# Side-chain substitutions in a minibinder against a Paenibacillus FabA-like domain

Target, a FabA-like domain protein from Paenibacillus (possibly one domain of a longer chain): MLLRLGGMHDSKMIEIRERSALVNMLPHQPPFRFVDHVTDYAAGKELKASFYPEPLREVLGDQQHPPASVLIEGLAQTAVIFVQLETDPLQPHEIPLLGKVEASIDGRVDWNAVISYKVTPIRLGRSQAALHGEVWANGERAICATLYVAISGREEKGVIA

Starting design, a 63-residue minibinder: GVTIYPLSEDNVIEIEYKDKIYEIMPDLFVVVEEGETEEEAKEKTKEIIKKLIDKAIKKIKEQ

Structure prediction before any mutation:
């Protein structure tokens, strides 16, 4: 019975109280989730998150550095969290669609460094969003990107044939 | 710049183990770096995905 409303259930305030669990807004799970924590959120302005890649070294240790494929996916996952916070959380039948990424890769990161993702909006909308994203480690920017994201419903039948 | 695109039109895998269904979303981007062909980058990305899927399966079986 939720009759004691008081403004406590303004939907945007609920998300602030649960910042440490915001990565659970992703449908991705380890070992395919490349974001550990949201570290800062400024509504309408930016989202920051962190990722520690060293545990993946157990599986991917034949790579001298964390692969750029993984880092760009983690940046895209950060963007998906931001879009949900700025619009609406994913519904059970919705999936994030990640399209074009335009990026420059200016450096590599070490396996034992904490990676910081930063996303800022260029255009926000649920059917189409464009974001600027950056990957940082040890105080240096390794990747700078423009990401294009959509959240779309999938049909229950005929989606995968 | 580099060429970057998402890998896969089949981006959800279901694994059934001991009457439970686990979903894996093995999303990665292909990043074609300087000195690589697109096919080389795609194969490298597929290998990474396979290793991560194997890890996911091992974790499912270990519970």
């Amino acid at each position: 019975m939720l009759l004691r409303l008081g403004g406590m259930h303004d939907s945007k305030m609920i998300e602030i109280r649960e910042r440490s669990a915001l990565v659970n807004m992703l449908p991705h799970q380890p070992p395919f989730r490349f974001v550990d924590h949201v570290t800062d959120y400024a509504a309408g302005k930016e989202l920051k998150a962190s990722f520690y890649p060293e545990p993946l070294r157990e599986v991917l240790g034949d790579q001298q550095h964390p692969p750029a494929s993984v880092l760009i996916e983690g940046l895209a996952q950060t963007a998906v969290i931001f879009v949900q916070l700025e619009t609406d959380p994913l519904q059970p039948h919705e999936i994030p669609l990640l399209g074009k990424v335009e990026a420059s890769i200016d450096g590599r990161v070490d396996w034992n460094a904490v990676i910081s993702y930063k996303v800022t909006p260029i255009r926000l909308g649920r059917s189409q969003a464009a974001l600027h994203g950056e990957v940082w480690a040890n105080g240096e920017r390794a990747i700078c990107a423009t990401l294009y994201v959509a959240i779309s419903g999938r049909e229950e039948k005929g989606v995968i044939a | 710049g580099v060429t970057i695109y998402p890998l896969s039109e089949d981006n959800v895998i279901e694994i059934e183990y001991k009457d439970k269904i686990y979903e894996i979303m093995p999303d990665l981007f292909v990043v074609v770096e300087e000195g690589e062909t697109e096919e080389e980058a795609k194969e490298k990305t597929k290998e990474i995905i396979k290793k991560l899927i194997d890890k996911a399966i091992k974790k499912i079986k270990e519970q």

The site combines target loops (P27, H28, P31, F32, F34), helical residues (V59, A68, S69, V70, I72, E73) and strand residues (L98, V101, A103, I105). The starting binder lays its helix against the target's P31, F32 and L60, while its residues 24 to 31 run from F32 across to the helix bearing S69. Every structure and binding outcome here is computed, with none measured.

Each step makes one substitution in the incumbent, the best design so far, and is judged against it.

## Step 1: F to R at position 29

Arginine here, in the binder's fourth strand, brings a predicted gain. F29 packs against the target's I72, E73, A76, L98 and V101. R29 keeps only L98 of these, but hydrogen bonds to the backbone of target L98 and G99. Its long side chain probably reaches carbonyls that a phenyl ring cannot satisfy.

Elsewhere, binder M25, V31 and E33 pick up target P96, I72 and A68 respectively, while binder I4 leaves I72 and D27 leaves H28. The R29 design becomes the incumbent.

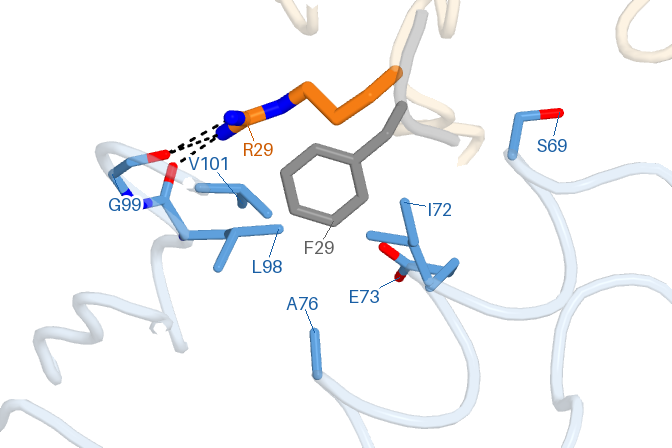
F to R at position 29 near target S69, I72, E73, L98 and G99, with the old side chain gray, the new one orange and target residues blue. In every panel, a dashed line is a polar contact in that particular model; the text goes by what most predictions agree on, which may be fewer bonds.

## Step 2: L to W at position 52

This substitution in the binder's helix gives a large predicted loss. L52 rests against the target's F32 and F34. With tryptophan, the model cannot place the binder reliably, so there are no new contacts to interpret. The indole may be too bulky for the space beside those rings. L52 stays.

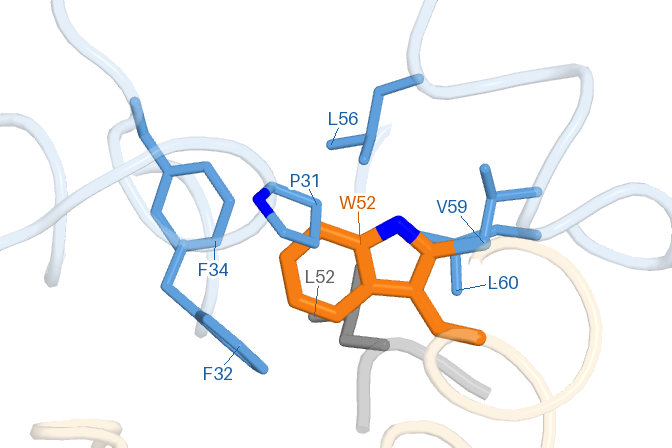
L to W at position 52, with target P31, F32, F34 and L60.

## Step 3: L to F at position 28

Phenylalanine in this binder loop is expected to hurt badly. L28 touches target F34, V70 and E73. F28 keeps the first two but loses E73, and binder L52 loses target F34. A rigid ring may fit poorly here and disturb neighboring packing, although the contact changes are modest for so large an effect. The incumbent keeps leucine.

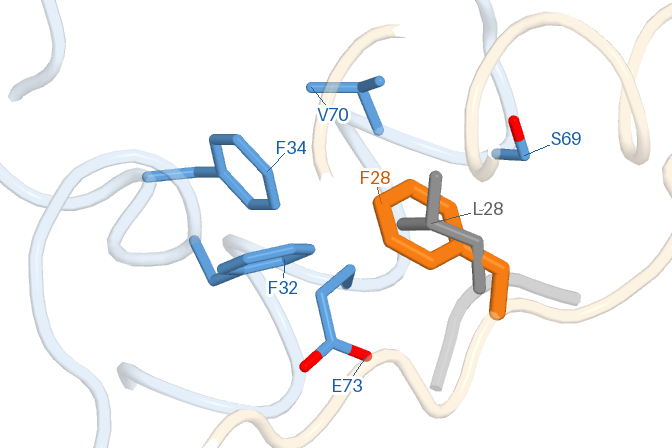
L to F at position 28, beside target F34, V70 and E73.

## Step 4: P to A at position 26

With alanine, the binder is more likely to bind, by the model. Both residues pack on target F32, so the differences lie nearby. Binder L28 gains F32 while leaving V70 and E73, and binder L52 trades F34 for P31. Removing the proline ring may let the loop settle more comfortably around F32. A26 is carried forward alongside R29.

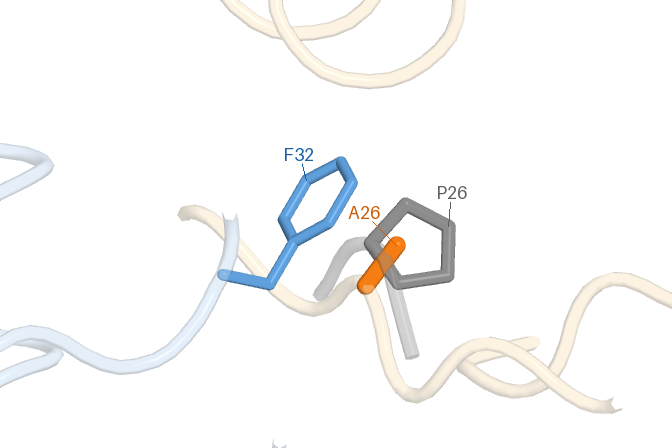
P to A at position 26, next to target F32.

## Step 5: D to E at position 10

The prediction is essentially unchanged. Neither acid makes a lasting contact with the target from this binder loop, and an extra methylene leaves the charge as it was. D10 is retained.

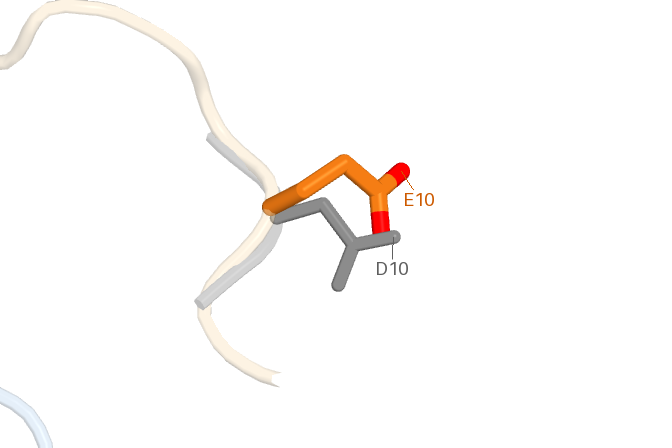
D to E at position 10, with no target residue close enough to show.

## Step 6: R to P at position 29

Proline produces a predicted loss. In the incumbent, R29 hydrogen bonds through its backbone to target S69, and also bonds to the backbone of L98 and G99. P29 packs on S69, I72, E73 and L98 but makes none of those bonds, having neither an amide hydrogen nor a polar side chain.

Packing also shifts around binder I4, L28 and V31. The missing hydrogen bonds are the likeliest cost, and R29 remains.

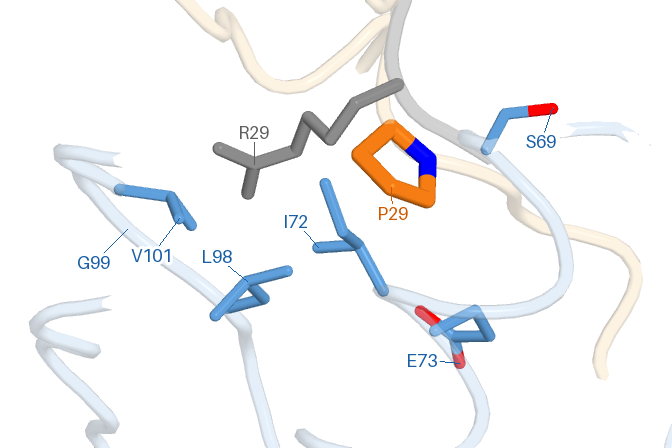
R to P at position 29, among target S69, I72, E73, L98 and G99.

## Step 7: K to I at position 59

Isoleucine is expected neither to help nor to hurt. K59, near the end of the binder's helix, only grazes target P30, and I59 grazes P30 and P31. A hydrophobic residue this far out probably buries too little surface to matter. Lysine stays.

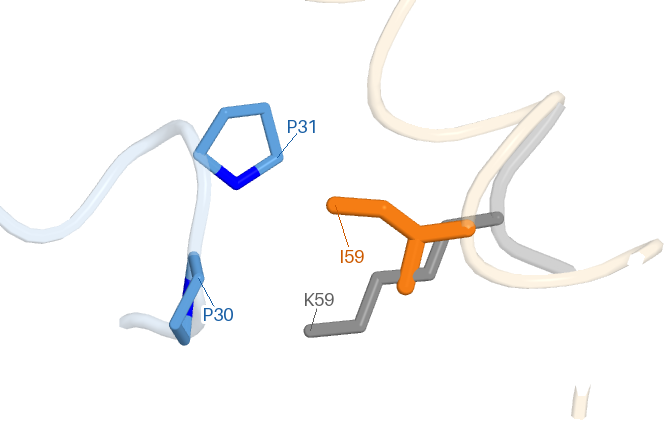
K to I at position 59, near target P30 and P31.

## Step 8: M to L at position 25

By the model, the leucine variant is about as likely to bind as the incumbent. M25, in the binder's third strand, spans target P27, H28, I95 and P96. The shorter L25 keeps only P27 and H28, and binder L52 loses target P31. The reach to I95 and P96 thus seems dispensable, but the substitution is not adopted.

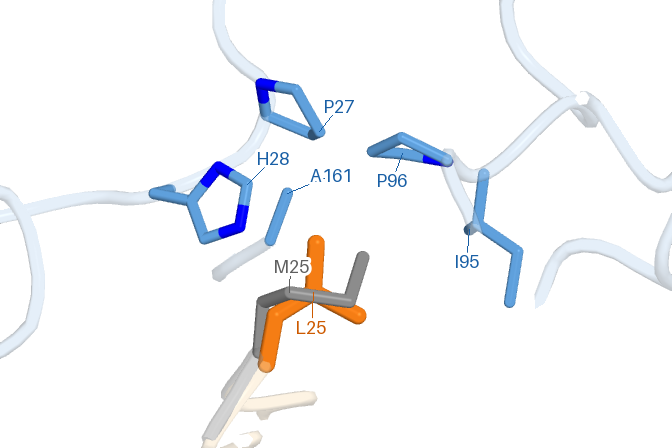
M to L at position 25, with target P27, H28, I95 and P96.

## Step 9: G to L at position 1

Leucine at the binder's N-terminus is expected to hurt. G1 merely brushes target A103 and S104, whereas L1 packs on E102 and A103, and binder L52 regains target F34. These added contacts do not explain the loss, though the terminus may benefit from glycine's small size or flexibility. G1 is kept.

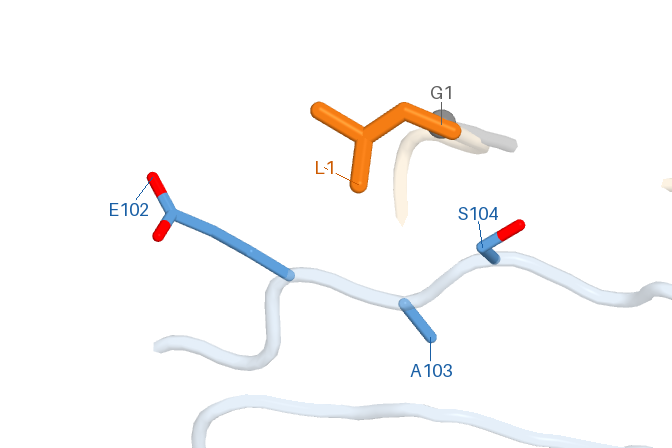
G to L at position 1, alongside target E102, A103 and S104.

## Step 10: L to M at position 28

Methionine leaves the prediction about level. L28 now touches target F32, F34 and S69. M28 exchanges F32 for V70, and binder L52 picks up F34. A flexible chain of about leucine's volume can apparently adapt where the phenyl ring could not. The incumbent is unchanged.

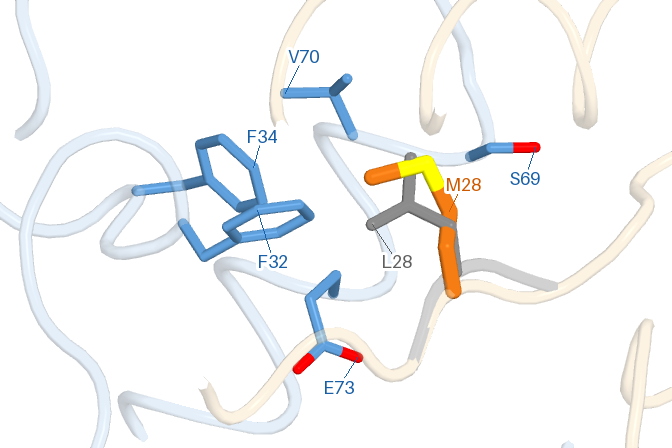
L to M at position 28, amid target F32, F34, S69 and V70.

## Step 11: I to V at position 53

There is no clear predicted gain or loss. Both side chains pack on target F32 from the binder's helix, while neighboring L52 swaps target P31 for F34. The smaller branched residue seems sufficient to cover this part of the ring. I53 stays.

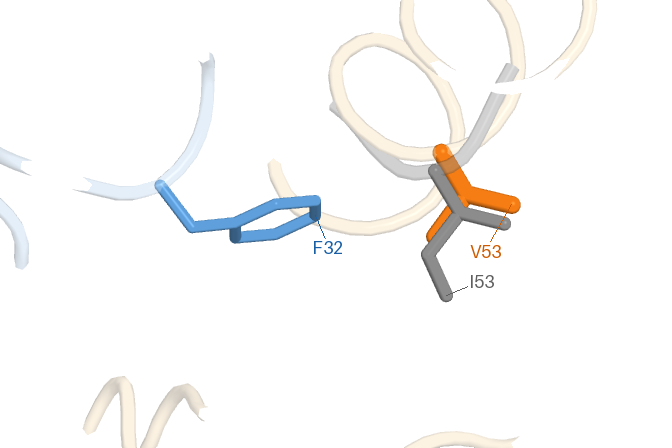
I to V at position 53, against target F32.

## Step 12: L to W at position 28

The tryptophan variant is far less likely to bind, by the model. Where L28 touches target F32, F34 and S69, W28 touches F34, V70 and E73. Binder D27 gains a hydrogen bond to the backbone of target L98, but binder R29 loses its backbone bond to S69. The large ring probably pushes the loop out of position, consistent with the poor showing of phenylalanine. Leucine is retained.

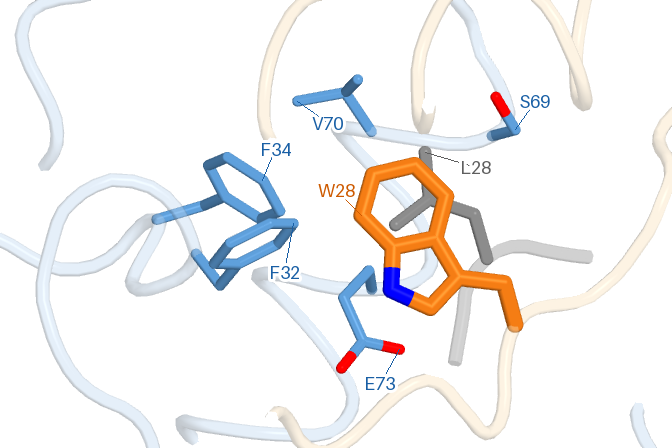
L to W at position 28, with target F32, F34, S69, V70 and E73.

## Step 13: N to L at position 11

This substitution is neutral in the model. N11, in a binder loop, skims target I95, P96 and L97, and L11 adds only a glancing touch on G158. The patch is hydrophobic, but leucine seems too distant to pack into it. N11 remains.

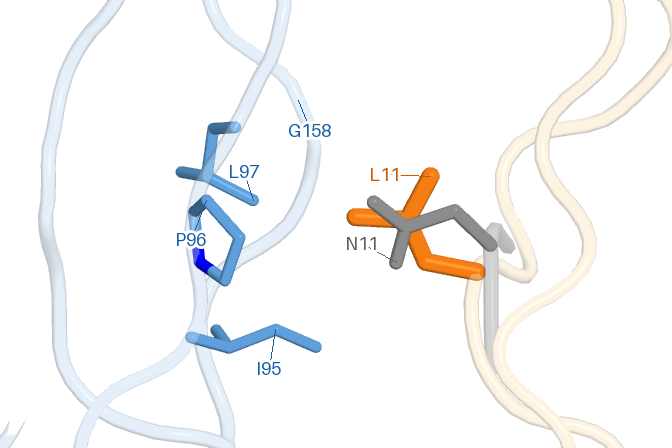
N to L at position 11, near target I95, P96, L97 and G158.

## Step 14: I to R at position 49

Arginine at this helix position is expected to help. I49 hardly reaches target F32, whereas R49 packs on it. The longer chain can cover the ring, and a cation–π interaction is possible, though not established.

Other contacts move too, and may contribute. Binder D27 regains its hydrogen bond to target H28, and R29 gains V101. Binder L28 leaves F32 and F34 for V70, and V31 loses I72. R49 joins R29 and A26 in the new incumbent.

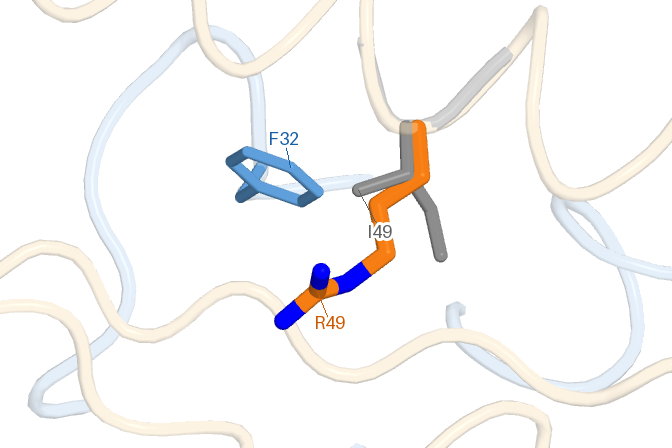
I to R at position 49, beside target F32.

## Step 15: L to H at position 28

Histidine gives a predicted loss. Binder L28 packs on target S69 and V70. The histidine keeps both, adds F34 and hydrogen bonds to S69. However, binder I4 loses target A103, R29 loses V101, and E33 loses its bond to the backbone of A68. As with the other rings tried here, accommodating it may strain the wider fit. L28 stays.

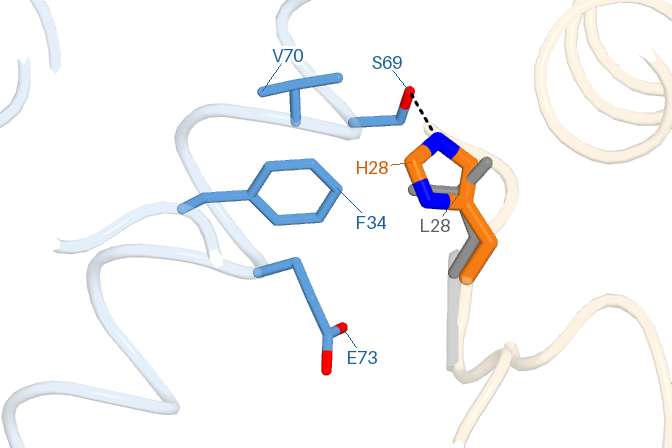
L to H at position 28, with target F34, S69, V70 and E73.

## Step 16: E to R at position 47

Reversing this charge makes no appreciable predicted difference. E47, on the binder's helix, lies close to the like-charged target D62. R47 forms a salt bridge with it, while binder I4 loses target A103. Water may screen this pairing, and binder K51 already offers D62 a partner in the starting design. E47 is kept.

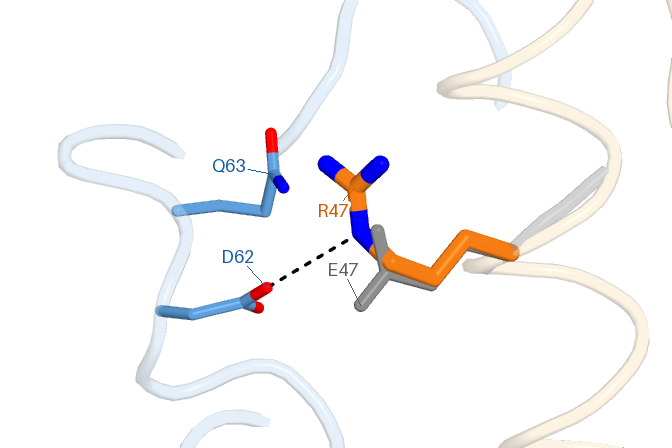
E to R at position 47, near target D62 and Q63.

## Step 17: E to D at position 23

The shorter acid is expected to do about equally well. Both residues form a salt bridge from the binder's third strand to target R154, whose flexibility probably absorbs the difference in length. Binder R29 loses target V101 without evident cost. The incumbent retains E23.

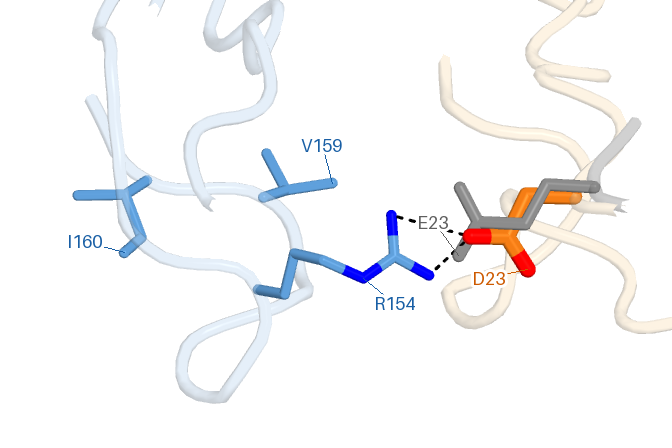
E to D at position 23, with target R154, V159 and I160.

## Step 18: L to R at position 52

A large predicted loss follows. L52 packs on target P31, F32 and F34. R52 keeps the first two and hydrogen bonds to the backbone of P31, but leaves F34, and the binder shifts on the target. Binder I4 loses A103, D27 loses its bond to H28, and R29 loses V101. Taken with the tryptophan result, this suggests a snug hydrophobic space unsuited to larger side chains, charged or not. L52 remains.

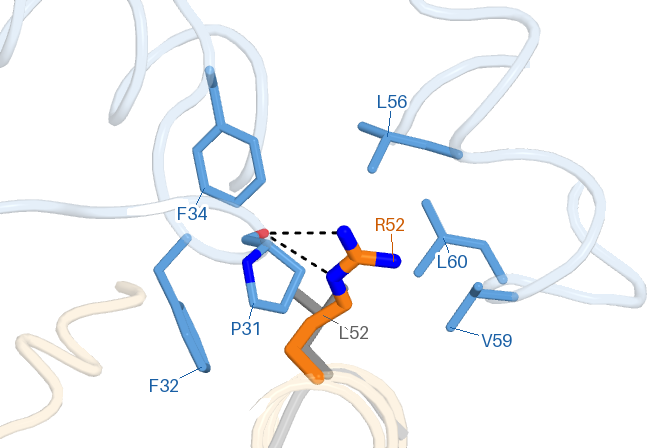
L to R at position 52, among target P31, F32, F34 and L60.

## The resulting design

The best design is the incumbent from step 14, carrying F to R at position 29, P to A at position 26 and I to R at position 49. By the model, it is far more likely to bind than the starting design, and its interface is predicted with confidence.

Final sequence: GVTIYPLSEDNVIEIEYKDKIYEIMADLRVVVEEGETEEEAKEKTKEIRKKLIDKAIKKIKEQ

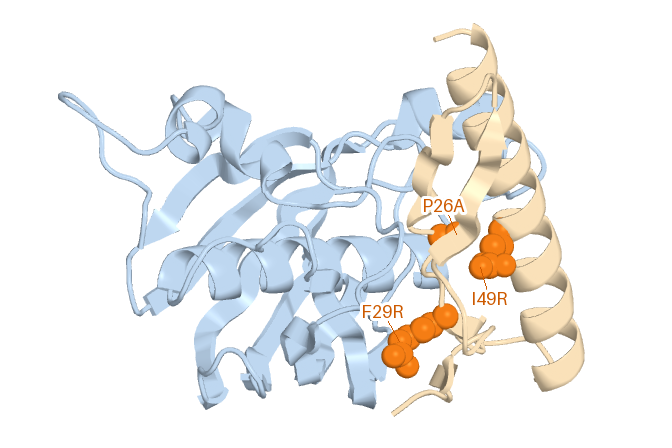
The final complex, with the target pale blue, the binder pale orange and the side chains that differ from the start as orange spheres.

## What this target wants from a binder

The predictions favor close packing around the target's P31, F32 and F34. Binder position 52 does best with leucine, while I24, A26, R49 and I53 surround F32. Alanine is preferred to proline at 26, arginine to isoleucine at 49, and valine is tolerated at 53.

Beside target S69 and V70, they favor a medium-sized, nonaromatic hydrophobe at binder position 28, either leucine or methionine. Position 29 does best with arginine, which bonds to the backbone of target L98 and G99 while its own backbone bonds to S69. Binder V2 and I4 on the target's A103 strand, V31 on A68 and S69, and I48 and K51 on L60 extend the modelled interface, though none is varied here.

The substitutions to avoid, by the model, are rings at 28, tryptophan or arginine at 52, proline at 29 and leucine at 1. Added hydrophobicity at the fringe (11 and 59) and a new salt bridge from 47 bring no predicted gain.